The target is a MobA-like NTP transferase domain-containing protein from Myxococcia.

Target sequence: MDRRPLLAIFVGGRSRRMGTHKGLLPTPGGSETIVESLVRLGREAGLDCALIGDAGPYWQLVPEAARIDDDPPNGGPLAGLRAAVRHALATGHSHLVAVACDMPYVTAEALREASEHPSSAAVLAPRQGPGAPWEPMLARYDAARLADVLDKTLVEQARSFQKLFEMVEVDRLPLSLAVARALRDWDEPGDIEP

The binder is an 88-residue minibinder that starts as: MSEKDKKKVEKLKAMIADLKRAAEINKEKLKALKKEYKEVEKRGEGDPKIREELENLKRKIESTKLIIEVTEEFIEELKEEVEEIENQ

Predicted structure:
């Protein structure tokens, strides 16, 4: 039985401007943390949720989310994806949607668009414009098709999402207003402020 | 200072104000949680349901403390960025 996509929330990243634990920052205009907001929004979009990386600061706030360590530890940007893909397969999810814990503008609408947009590609990802790099966050990943590729990236020490995307078919998630807003970081200038 | 820098400073200051409000909300939450812990503690720790409730309150207190710390750390980082721009 194929389950709805797993929402994989990457919590291990570090901003040079923010120190650690970015998922504990409050959402704009509210008091809910970003990680709590992402789990709630994932549930509203019909997705099971997992924290990928160092979940220690977060698990008490969102005990309903699975907690998945990077595989291998300190294995670079793809280690979290590899762990998430293996967990998705082990728990019957054919796909996952990835978000970072520093994405304060994600909405349930954006998550539904990523999870539901029709595509048979291994990766369904947004891009900010023609010729722009694919965005690895708010992207959907086909777990079965990526499992072998991710093992190969580990052996070949290809360690970036950009390298991964060169090895598989990537389809475009349309850049709707909801998707575009979800991709904004905290201090990006723009006209779509709440 | 350029117009671009002035606009960025204005945005950073607005973010700081919003984060300060959120920190104050969490400080009030922390105060309320500590009060609730004391009140529940008085009912007697021998009851397993009371003990479970105290453990839940303790976890909420710990999480709220960490949220305040992270929020205040980020506020300080943004203040440093404002000062850097304003002092060039």

The site is mostly loops. One stretch of the target offers the nonpolar Met18, Leu24, Leu25 and Pro26. Another, near the C-terminus, presents Trp186, Asp187, Glu188 and Pro189, and a helix adds Gln60 and Leu61. The binder meets this surface with two helices.

Each design mutates the best sequence so far, called the parent. Nothing is measured in a lab: every structure and outcome is a computer prediction.

## Design 1: F74L

F74L is predicted to be a large step back from the parent. On binder helix 2, Phe74 rests against the target's Met18, Leu25 and Trp186. With leucine, the binder cannot be placed reliably. Leucine is hydrophobic too, so this patch probably needs the ring's size and flat face. Phe74 stays.

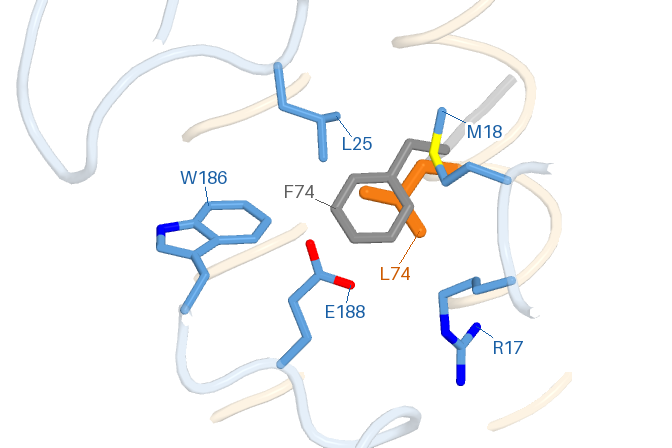
F74L, with the old side chain gray, the new one orange and target residues, including Met18, Leu25 and Trp186, blue. Dashes in these pictures mark polar contacts in a single prediction; the text follows the consensus of the predictions, so the two can differ.

## Design 2: K11H

With the parent as baseline, K11H raises predicted affinity. Lys11, on binder helix 1, forms a salt bridge with target Glu193. Histidine instead lies along the target's Asp187, Glu188 and Pro189 and hydrogen-bonds to the Trp186 backbone, while binder Lys8 gains a salt bridge to Asp187. A compact ring seems to suit this loop better than a flexible chain. This design becomes the parent.

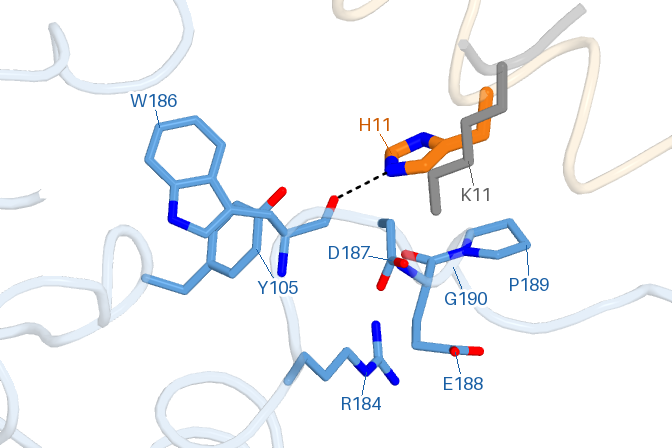
K11H beside the target's Trp186, Asp187, Glu188 and Pro189.

## Design 3: E77D

E77D is expected to make binding neither tighter nor looser. Glu77 on binder helix 2 only grazes target Met18 and Lys22, and the shorter aspartate just brushes target Arg17 and Met18. The charge is unchanged and there is apparently little contact to lose. The parent keeps Glu77.

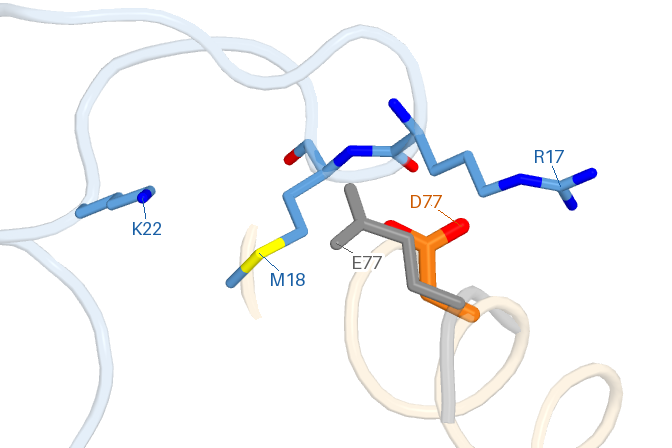
E77D near the target's Arg17, Met18 and Lys22.

## Design 4: H11F

Against the parent, H11F is predicted to leave binding about the same. Phenylalanine gives up the hydrogen bond to target Trp186 but still covers Asp187, Glu188 and Pro189, and binder Lys8 loses some contact with Asp187. This suggests that the ring's fit matters more than the hydrogen bond. His11 is retained.

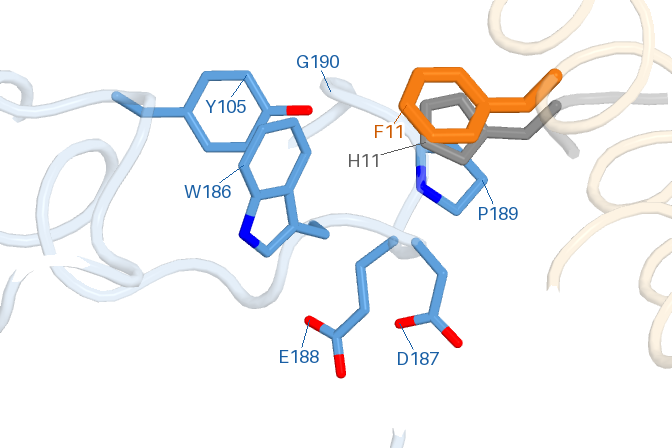
H11F alongside the target loop from Trp186 to Gly190.

## Design 5: H11K/V70H

Modelled binding under H11K/V70H is severely impaired, and no dependable arrangement of the complex emerges. H11K removes the binder's ring from the target's C-terminal loop. V70H puts a larger, polar group on helix 2, where valine meets target Met18, Leu24 and Leu25. Since the starting binder docks with Lys11, suspicion falls on V70H, though it is not tested alone. Neither mutation is kept.

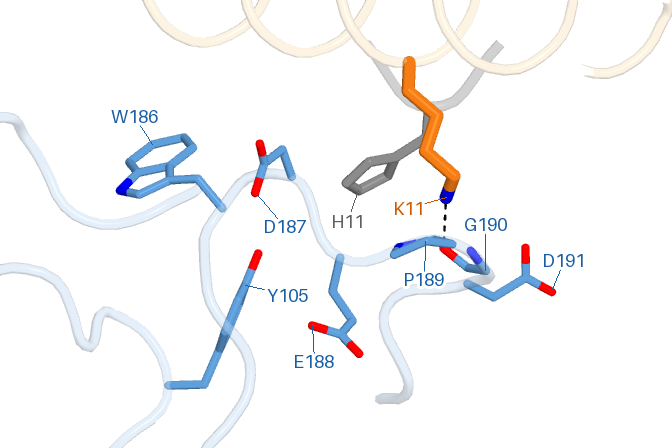
H11K next to the target's Tyr105 and Trp186 through Asp191.

## Design 6: K8H/L66F

K8H/L66F comes out as a predicted regression from the parent. On binder helix 1, Lys8 has salt bridges to target Asp187 and Glu188, which histidine trades for a hydrogen bond to the Asp187 backbone. On helix 2, Phe66 keeps leucine's contact with target Leu24 and also reaches His21. Losing a positive charge beside an acidic loop is a plausible cost, but the two effects cannot be separated. The parent stands.

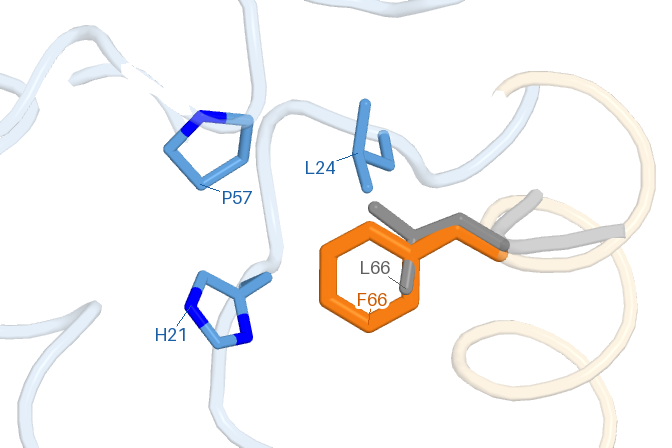
L66F with the target's His21, Leu24 and Pro57.

## Design 7: R59Q/S63T

R59Q/S63T lifts computed affinity above the parent's. Both positions are on binder helix 2. Arg59 lies against target Gln60, whereas glutamine touches target Trp59. Binder Ser63 hardly reaches target Gln60 and Leu61, but threonine settles against Leu61. Its extra methyl group may suit that nonpolar neighbour, although neither mutation can be credited alone. Both carry forward.

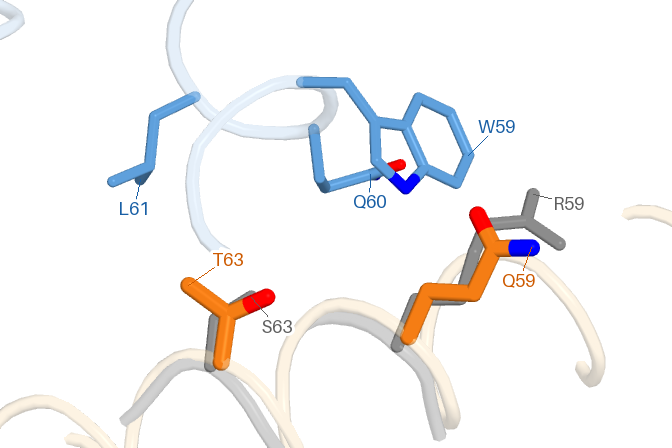
R59Q/S63T facing the target's Trp59, Gln60 and Leu61.

## Design 8: H11Y/I67W

H11Y/I67W is predicted to give a far poorer binder, with no trustworthy placement on the target. In the parent, His11 lines the target's C-terminal loop, and Ile67 on helix 2 nestles against target Leu24 and Thr33. Position 11 accepts phenylalanine, so crowding by tryptophan is the likelier problem, but tyrosine's hydroxyl could contribute. Both mutations are dropped.

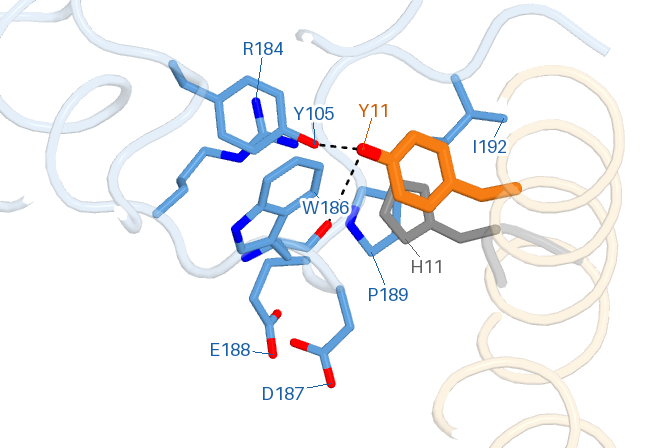
H11Y among the target's Tyr105, Arg184 and Trp186 through Pro189.

## Design 9: L19K

Predicted binding improves with L19K. Leu19 on binder helix 1 simply leans on target Pro26. Lysine hydrogen-bonds to that proline's backbone and also lies against target Trp186, probably helped by having a long hydrocarbon stem with a polar tip.

Nearby, binder Asp18 gains contact with target Pro28 and a hydrogen bond to the Gly29 backbone, and binder Arg21 bonds to the backbone of target Gly30. Binder Lys8 loses its salt bridge to target Asp187, apparently an affordable trade. Lys19 joins the parent.

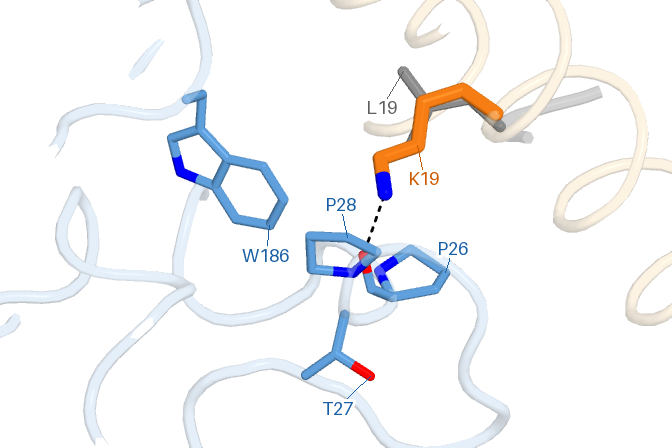
L19K with the target's Pro26, Thr27, Pro28 and Trp186.

## Design 10: E81N

E81N shows essentially no predicted change from the parent. Glu81, late in binder helix 2, sits near target Asp187, another negative charge. Asparagine removes that pairing and makes no lasting contact, while binder Lys8 regains its salt bridge to Asp187. These changes look favorable, but lost contacts, including those of binder Lys7 and Lys8 with target Pro189, may offset them. Glu81 remains.

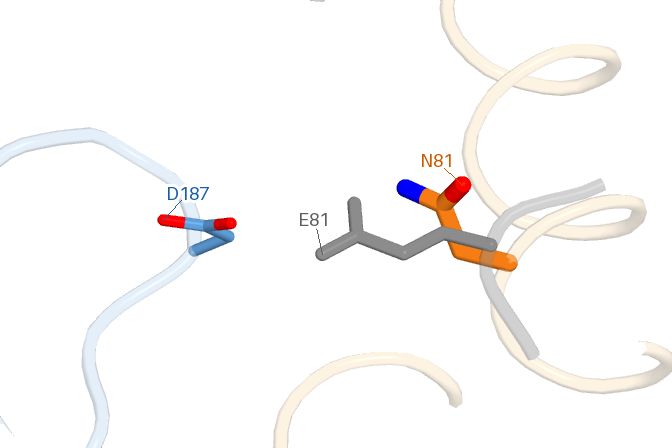
E81N and the target's Asp187.

## Design 11: Q59R/E81Q

Q59R/E81Q keeps computed affinity near baseline. Binder position 59 now touches target Gln60 as either glutamine or arginine, and Gln81 sheds the negative charge while only skimming target Asp187. Restoring arginine at no evident cost hints that Thr63 matters more in design 7, though the second mutation clouds the comparison. The parent is unchanged.

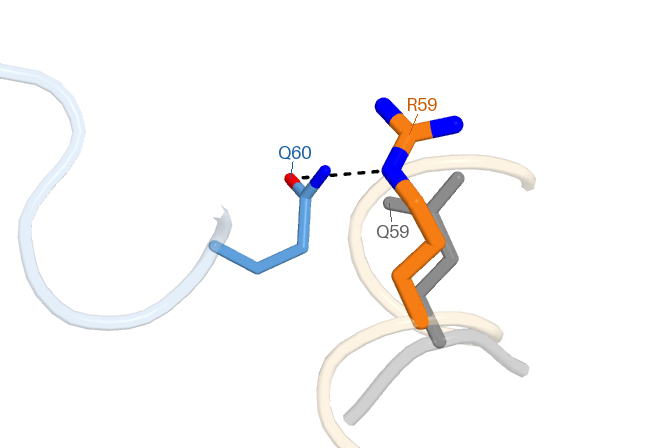
Q59R beside the target's Gln60.

## Design 12: L66H

L66H is expected to bind about as tightly as the parent. Binder Leu66 contacts target Leu24. Histidine preserves that contact and also meets target His21, forming a hydrogen bond. The added bond may only repay the cost of taking a polar ring out of water. Leu66 stays.

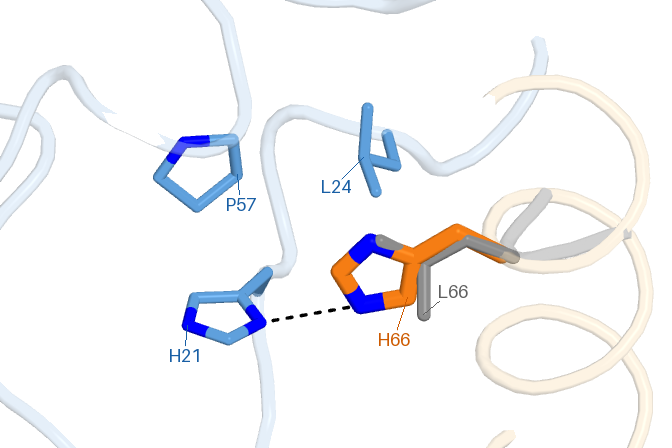
L66H near the target's His21, Leu24 and Pro57.

## Design 13: M15W

Against the parent, M15W is predicted to make a much poorer binder. Met15 on binder helix 1 rests on target Trp186. Tryptophan keeps that contact and reaches target Ile192, but the binder's Lys7, Leu12 and Ile67 each lose a contact, while others form elsewhere. The contacts alone do not explain so large a drop. Perhaps the rigid ring disturbs a fit that flexible methionine allows. Met15 is retained.

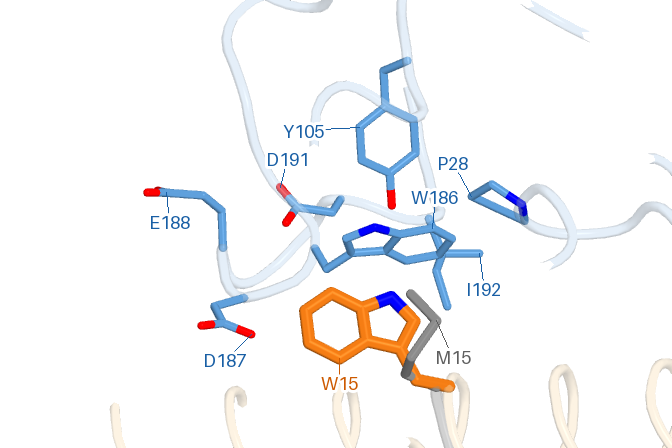
M15W among target residues including Trp186, Asp187 and Ile192.

## Design 14: H11F

Modelled binding is preserved when H11F is made in the current parent. Phenylalanine again covers target Asp187, Glu188 and Pro189 without the hydrogen bond to Trp186. Seeing this in a second background supports the idea that ring packing is the main job of binder position 11. The parent keeps histidine.

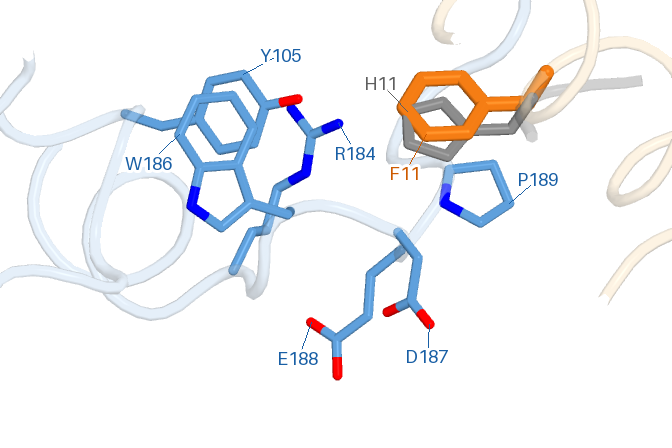
H11F with the target's Arg184 and Trp186 through Pro189.

## Design 15: T71W

T71W is a large predicted setback. Thr71 on binder helix 2 makes only glancing contact with target Leu25 and Pro26. Tryptophan presses against both, reaches target Ser31 and hydrogen-bonds to the Leu24 backbone. However, the binder shifts: its Lys7 and Lys8 leave target Pro189, and its His11 leaves target Glu188. The bulky ring seems to gain local contacts at the expense of the overall fit, and it is not kept.

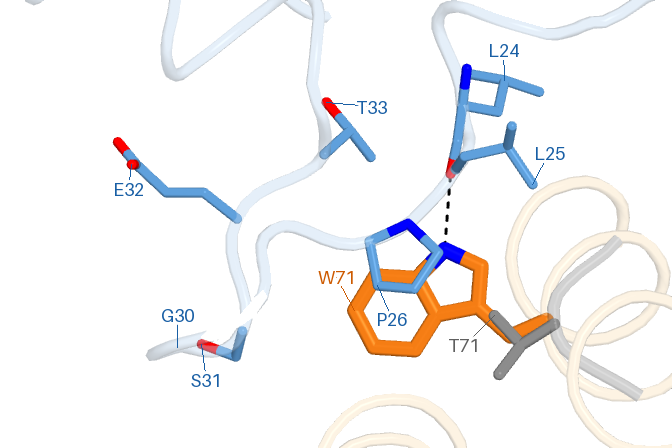
T71W beside the target's Leu24, Leu25, Pro26 and Ser31.

## What this target wants

The best binder is design 9, carrying K11H/L19K/R59Q/S63T. It is predicted to bind far better than the start, with a confidently modelled interface.

Final sequence: MSEKDKKKVEHLKAMIADKKRAAEINKEKLKALKKEYKEVEKRGEGDPKIREELENLKQKIETTKLIIEVTEEFIEELKEEVEEIENQ

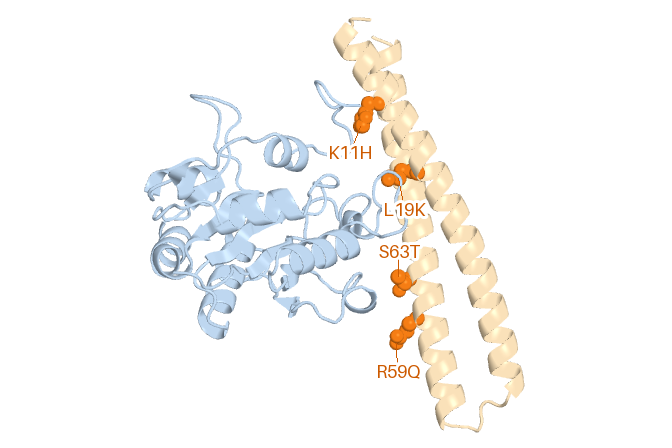
The final complex, with the target pale blue, the binder pale orange and side chains that differ from the start as orange spheres.

On binder helix 1, the predictions favor side chains that fit along the target's loops. Position 11 does best with a ring, either histidine or phenylalanine, against target Asp187 to Pro189. Methionine suits position 15, on target Trp186. Lysine is preferred to leucine at 19, where it reaches both that tryptophan and the backbone of target Pro26.

On binder helix 2, they favor keeping the hydrophobic Ile67, Val70 and Phe74 over the target's Leu24 and Leu25, with the most direct evidence for the ring at 74. Binder Gln59 and Thr63 help as a pair near target Gln60 and Leu61. There is more freedom at binder positions 66, 77 and 81, which accept histidine, aspartate and asparagine respectively.

The predictions argue against shrinking the binder's Phe74 to leucine or placing tryptophan at 15 or 71. Tryptophan at 67, histidine at 70 and the loss of Lys8 also look risky, though each appears only in a double mutant. On this surface, extra contacts from a larger side chain seem worthwhile only if both helices stay well seated.